User: How does a binder cover a site that mixes exposed hydrophobic side chains, acidic patches and a strand's open backbone? My target is a bacterial antitoxin, and the binder has 67 residues.

Target: MLRREYKLFKSVENRNALTVLYNREDYKIITTFMITEVTDFYLDVREALESVISGSMEEYAFDGNLLGIEIGKEITEVYFQFEEEILGGPCFIPTNELYKLVLEWKEMEDKMHRGEDIFPVILED

Starting binder: MRKNMFDEENADVETLKKMLKNRKGILERIEAAIEQSDGEDYVELPKLVKIVLQKVIKRLEKKLAAQ

A model of the two together, with the target as the first chain:
């Protein structure tokens, strides 16, 4: 039921950059999280999610450039660190779902960097 | 446990400069995305994020200049 559309746009120096569109309005903050945090801190985000999913940690919070996540075993809160009253949120998303989306984002980002001519990519569960 | 990539209390000046550089890079990407909107993309949240990010960057630059 979750539709994801991965698209390219041109960034500084005409380089490709990645975005994703979800068919859920409340997931616009998830798109923002991918662009602002996962792009820069993929390994830290992945390891934080995995630590809770594996049971090594009961909970884990990660704060990045603009957003943060508070990871619980079943539900993760995704929030803006600043000006929450203006920007909105939080979004509560199943932890395993966020983890799958983070892995998928990295896969698409890697394909973009390899120059694969597949975009836009549309995936649906 | 909490990991803050921009833990300003414990980061040295060089680390804060790298973190500021990251936020400036994000701003450039968000600005590019807004400019390339063709009316099919919804850009209200990115426009608000741009405004907030500009404020965060300006405040951090003032902090670094006072060092």
């Amino acid at each position: 039921m979750l539709r994801r559309e991965y698209k390219l746009f041109k960034s500084v120096e005409n380089r490709n950059a990645l975005t994703v569109l979800y068919n859920r309005e409340d997931y616009k903050i998830i798109t923002t999280f991918m662009i602002t945090e996962v792009t820069d801190f993929y390994l830290d985000v992945r390891e934080a999610l995995e630590s809770v999913i594996s049971g090594s940690m009961e909970e884990y919070a990660f704060d990045g450039n603009l957003l943060g996540i508070e990871i619980g075993k079943e539900i993760t809160e995704v929030y803006f660190q600043f000006e929450e009253e203006i920007l909105g949120g939080p979004c509560f998303i199943p932890t395993n779902e966020l983890y799958k989306l983070v892995l998928e984002w990295k896969e698409m980002e890697d394909k973009m960097h390899r120059g694969e001519d597949i975009f836009p990519v549309i995936l649906e569960d | 446990m909490r990991k803050n990539m921009f833990d300003e209390e414990n980061a040295d000046v060089e680390t804060l400069k790298k973190m500021l550089k990251n936020r400036k890079g994000i701003l450039e990407r968000i600005e590019a995305a807004i400019e390339q909107s063709d009316g099919e993309d919804y850009v209200e949240l990115p426009k608000l994020v741009k405004i907030v990010l500009q404020k965060v960057i300006k405040r951090l630059e003032k902090k670094l200049a006072a060092q």

Reply: It has to bury the nonpolar surface while giving polar groups partners to replace water. This binder brings a short strand and two helices. All structures and binding changes here come from computation, not laboratory measurement.

User: The first round is I26A, in the first helix, where isoleucine touches target T36 and N65. Is it an improvement or a regression?

Reply: A predicted improvement, so I26A enters the parent sequence, the best design so far. Alanine keeps only target T36, while binder N22 and R29 gain contacts with target F41 and T39. A smaller side chain may let the helix settle differently.

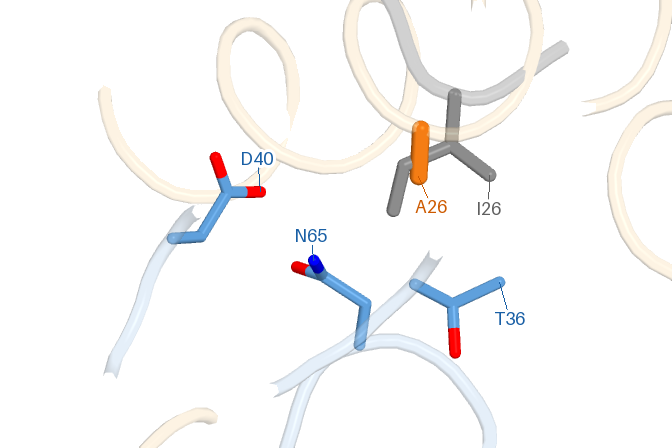
I26A beside target T36, D40 and N65, with the old side chain gray, the new one orange and target residues blue. Dashes in these pictures mark polar contacts in a single prediction; a bond that most other predictions lack is treated as absent in the text.

User: Nearby, binder R29 forms a salt bridge with target D40, touches T39 and hydrogen-bonds to the I35 backbone. Does R29A reduce affinity?

Reply: Yes, predicted affinity falls sharply. Alanine only grazes target I35. Arginine's reach and positive charge probably anchor this helix, and it stays.

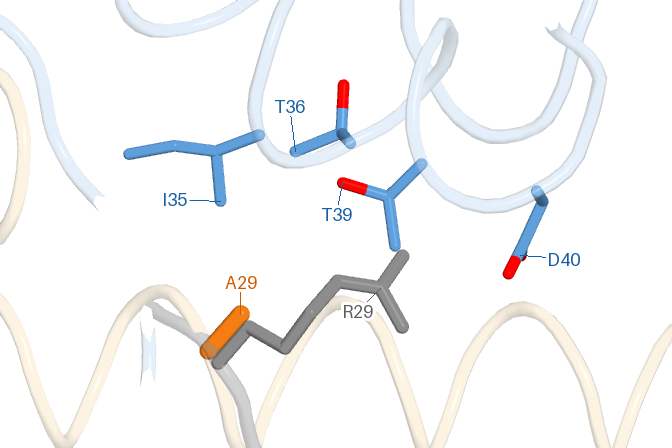
R29A with target I35, T36, T39 and D40.

User: Binder M5, in a loop, contacts target F41, F62 and G64 and pairs backbones with D63. Binder V56, in the second helix, touches target F82. Does binding get worse or better with M5E and V56L?

Reply: Most likely neither, by prediction, so the parent sequence stands. Glutamate merely brushes target D63, while leucine keeps F82. New contacts from binder M19 and L53 may offset the loss.

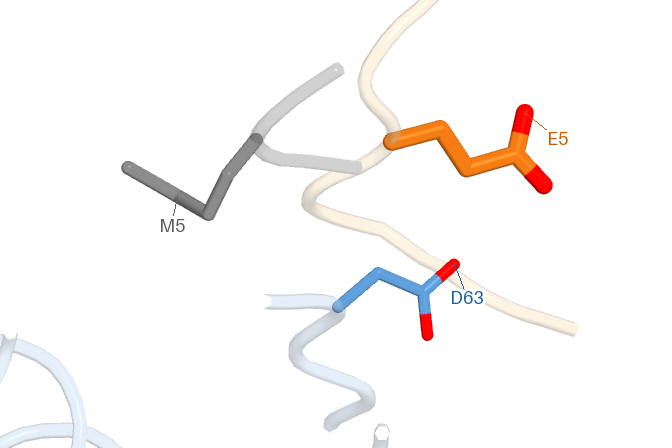
M5E near target D63, with the old binder laid onto the new pose.

User: Now V56L comes with G39E, at a loop position with no lasting target contact. Improvement or regression?

Reply: A computed improvement, and both carry forward. Glutamate makes no stable contact, and leucine still meets target F82. Binder D41 gains a backbone hydrogen bond with target K28, and binder L53 reaches target L66. Neither substitution can take sole credit.

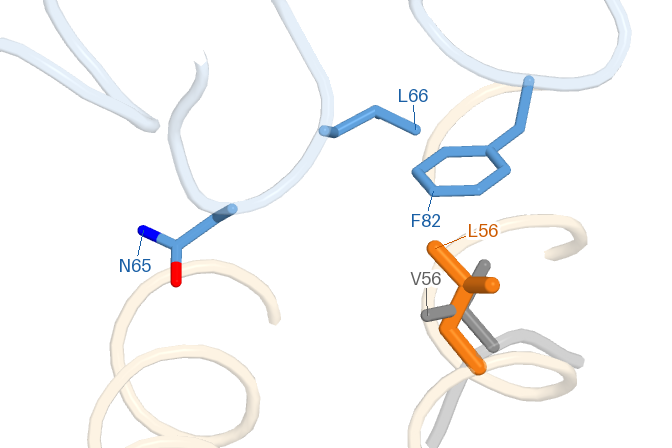
V56L with target N65, L66 and F82.

User: Binder M1 rests on target M57 and Y60 and pairs with A61, while binder R59 skims target F82. Do M1V and R59E reduce affinity?

Reply: No, modelled affinity seems steady, and neither is kept. Valine preserves the strand's contacts, plausibly because it suits an extended backbone. The glutamate has no stable partner, though binder K55 gains a salt bridge with target E83.

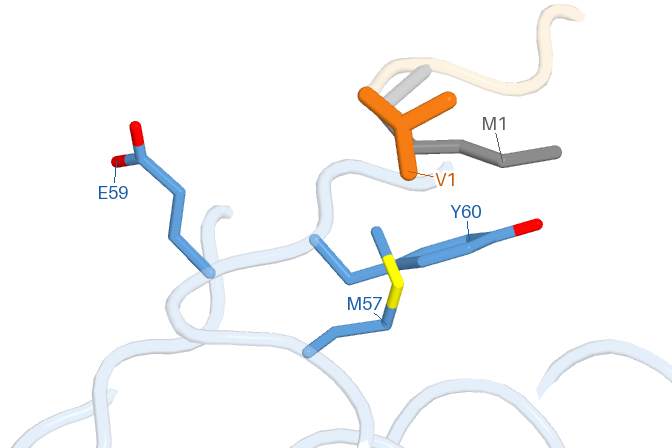
M1V with target M57, E59 and Y60.

User: In the second helix, D41 has its bond with target K28, and V49 sits against target T32, L66 and F80. Worse or better with D41W and V49F?

Reply: Far worse, in the prediction, so both are dropped. Tryptophan touches target K28 without the hydrogen bond. Phenylalanine adds target L87, but binder L45 and V52 lose packing. The added bulk may displace the helix.

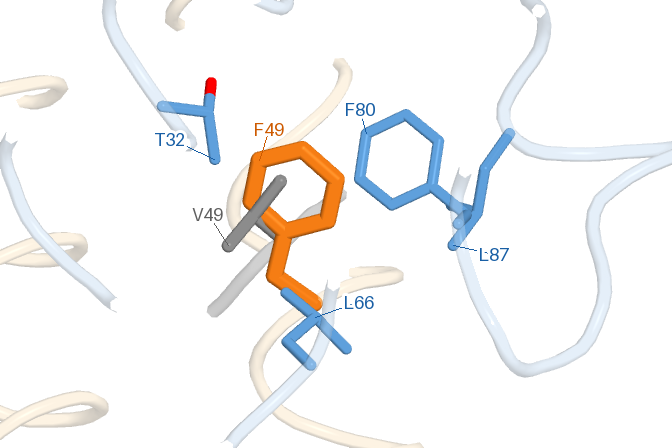
V49F among target T32, L66, F80 and L87.

User: Binder N4, on the strand, lies against target D63. Is N4T an improvement or a regression?

Reply: Neither; it is predicted to perform on par, and N4 stays. Threonine makes the same contact, suggesting the amide is dispensable.

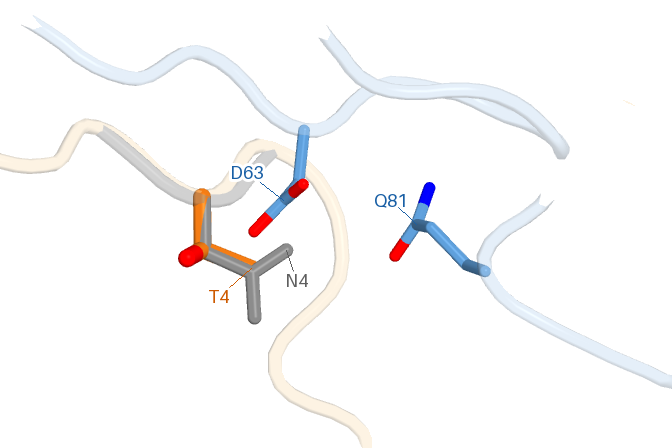
N4T with target D63 and Q81.

User: Binder F6, in the loop, contacts target F41, G64 and N65. Does F6I, together with R29A at the arginine bridging to target D40, reduce affinity?

Reply: Yes, computed affinity drops steeply, and both are rejected. Each new side chain makes only glancing contact. R29A is already very costly alone, so the effect of F6I is unclear.

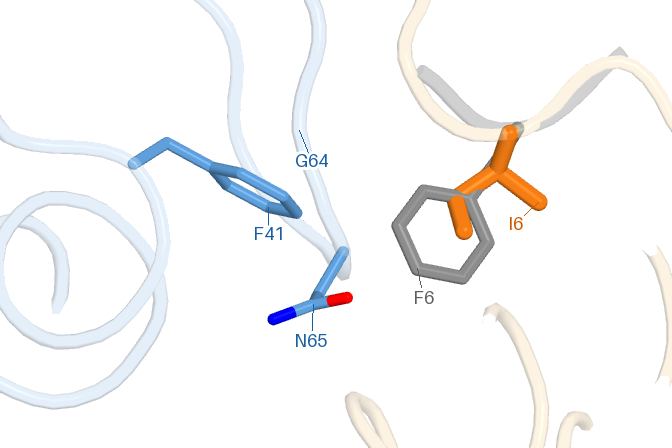
F6I with target F41, G64 and N65.

User: Binder L53, in the second helix, meets target L66. Worse or better with L53M?

Reply: Most likely neither, as modelled, so leucine remains. Methionine meets the same residue, and either nonpolar chain seems adequate.

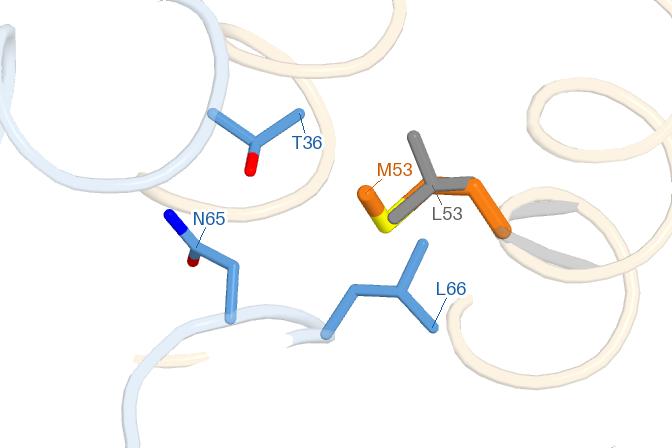
L53M with target T36, N65 and L66.

User: Binder R2 forms salt bridges with target D63 and E70, hydrogen-bonds to Y79 and touches A61. Binder R23 lies against target N65 and bonds to its backbone. Are R2P and R23Y an improvement or a regression?

Reply: A predicted regression, and neither is kept. Tyrosine retains the target N65 contacts, but proline only brushes A61, and binder M1 loses its packing and pairing. Proline lacks both a charge and a backbone NH, so it probably loosens the strand, though this round cannot separate the two substitutions.

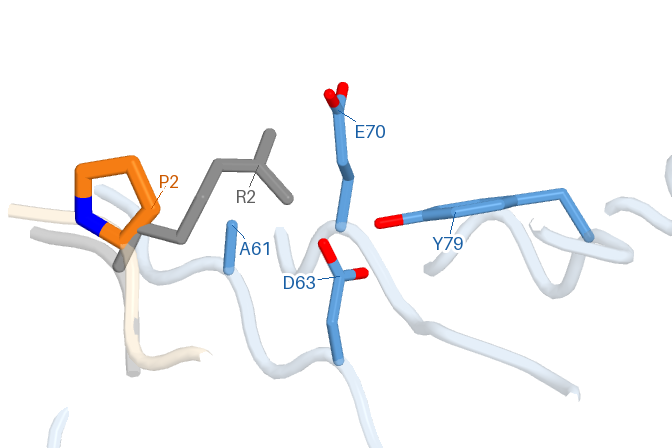
R2P with target A61, D63, E70 and Y79.

User: Does D41Q, at the residue bonded to target K28, reduce affinity?

Reply: No, expected affinity holds steady, and D41 stays. Glutamine keeps the backbone hydrogen bond, so the negative charge appears unnecessary.

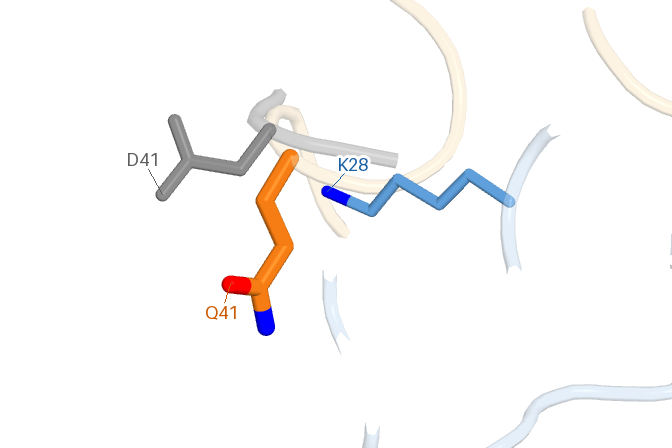
D41Q beside target K28.

User: Binder A26 touches target T36, and binder Y42 touches target L21. Worse or better with A26H and Y42K?

Reply: Worse, the prediction says, so the parent sequence stands. Lysine still meets target L21. Histidine hydrogen-bonds to target T36, D40 and N65, but binder R23 loses its hold on N65. That fits a preference for a small residue at 26, although the lysine may contribute.

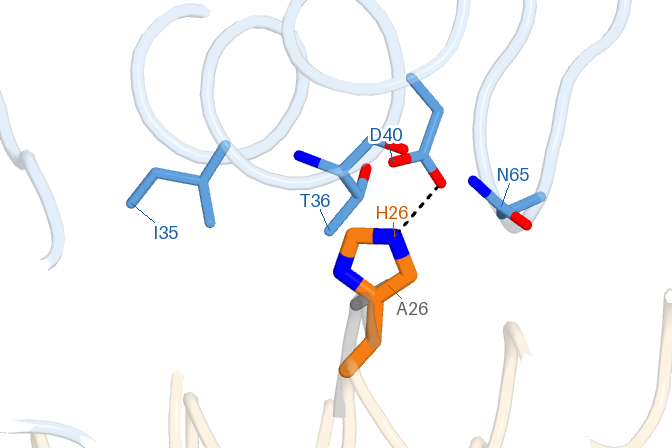
A26H with target I35, T36, D40 and N65.

User: In the first helix, N22 contacts target D40 and F41, and A33 contacts target F9. Are N22D and A33V an improvement or a regression?

Reply: A modelled improvement, and both join the parent sequence. Valine may cover target F9 more fully. Aspartate keeps target F41 but sits near the like-charged D40, so the contacts do not clearly explain the gain.

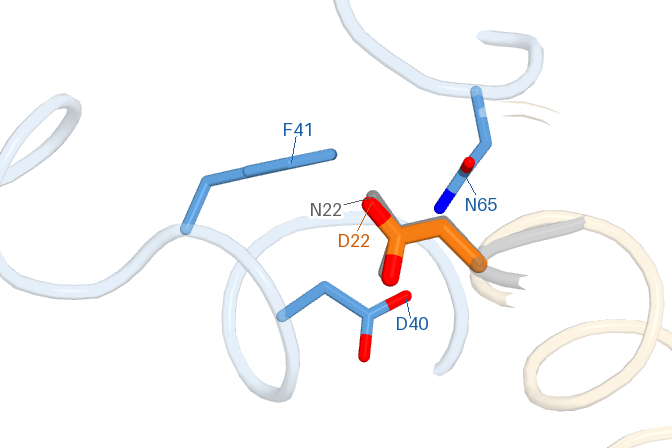
N22D with target D40, F41 and N65.

User: Do R2I and V49I reduce affinity? The arginine bridges to target D63 and E70, and the valine meets target T32, L66 and F80.

Reply: Yes, predicted affinity decreases, and both are discarded. Binder I49 keeps the same partners, while I2 scarcely reaches target A61. Losing arginine's polar network is the likelier cause, as with R2P.

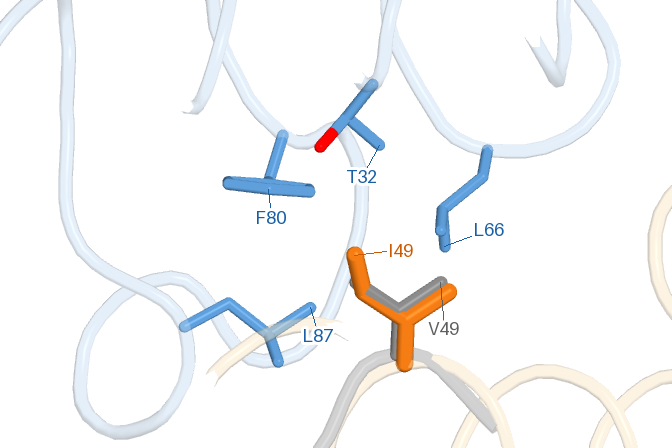
V49I among target T32, L66, F80 and L87.

User: Binder R59, late in the second helix, only skims target F82. Worse or better with R59L?

Reply: Most likely neither, by computation, and R59 remains. Leucine finds no lasting contact, suggesting this position is peripheral.

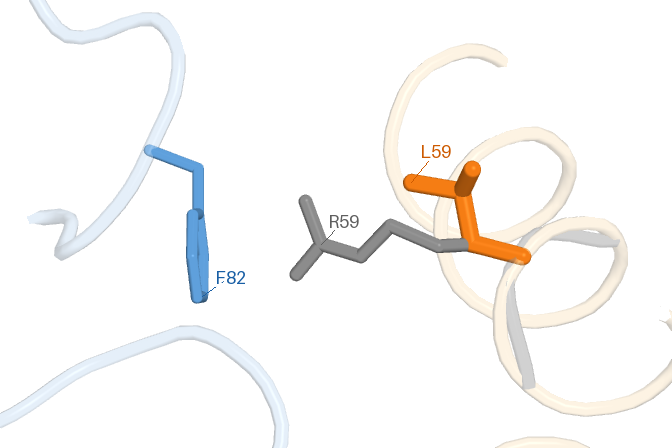
R59L near target F82.

User: Binder M5 lies against target F41 and F62 and pairs with D63, while binder I30 touches target I35 and T36. Are M5S and I30F an improvement or a regression?

Reply: Neither; the pair is predicted on par and is not adopted. Serine just grazes target D63 and the binder's strand loses contacts, while phenylalanine adds target T32. A loss and a gain may cancel.

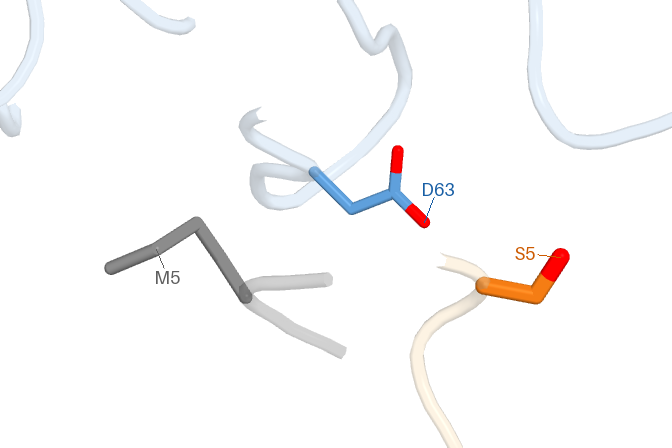
M5S near target D63, with the old binder laid onto the new pose.

User: Binder E31, in the first helix, has no stable partner, and binder Y42 rests on target L21. Do E31V and Y42F reduce affinity?

Reply: No, computed affinity seems unchanged, and neither is kept. Valine also makes no lasting contact, and phenylalanine retains target L21, so the hydroxyl seems to add little.

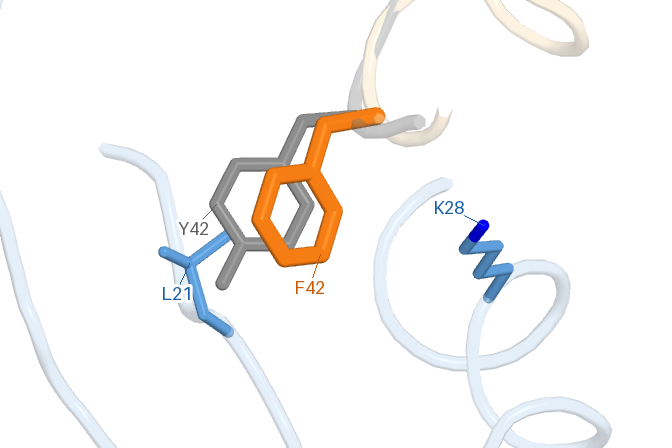
Y42F with target L21 and K28.

User: Binder E28 touches target S11 and forms a salt bridge with R15, close to E13. Binder Q36 lies on target F9 and K10, bonding to the latter's backbone. Worse or better with E28K and Q36W?

Reply: Most likely neither, as predicted, so the parent sequence is unchanged. Tryptophan preserves glutamine's contacts. Lysine loses the salt bridge and trades repulsion from target E13 for repulsion from R15, so this mixed patch may favor neither charge strongly.

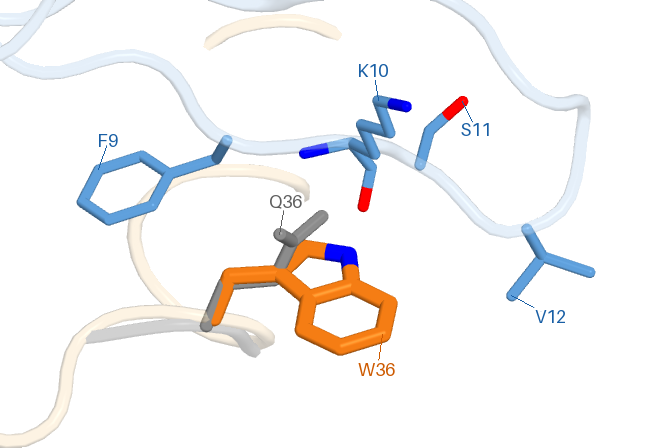
Q36W with target F9, K10, S11 and V12.

User: Which design ranks highest overall?

Reply: The one carrying N22D, I26A, A33V, G39E and V56L. Its predicted binding is far better than the start's, and its interface is confidently modelled.

Final binder: MRKNMFDEENADVETLKKMLKDRKGALERIEAVIEQSDEEDYVELPKLVKIVLQKLIKRLEKKLAAQ

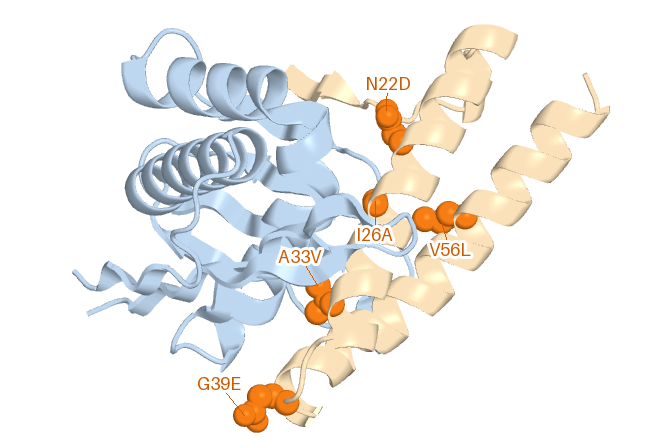
The final complex, with the target pale blue, the binder pale orange and side chains that differ from the start as orange spheres.

User: What does this target want from a binder?

Reply: The predictions most clearly favor arginine at binder position 29, facing target D40, and a small residue at 26, against target T36. They also favor a strand paired with target A61 and D63, with binder R2 reaching target D63 and E70, though that arginine is only replaced in paired substitutions.

Medium nonpolar side chains suit the hydrophobic surface, with binder V33 on target F9, and binder L45, V49, L53 and L56 across target L66, F80, F82 and L87. Binder positions 1, 4, 31 and 59 look tolerant.

The predictions argue against removing the arginines at 2 and 29 and, less certainly, against bulky rings at 26, 41 and 49, where new contacts come with losses for neighboring residues.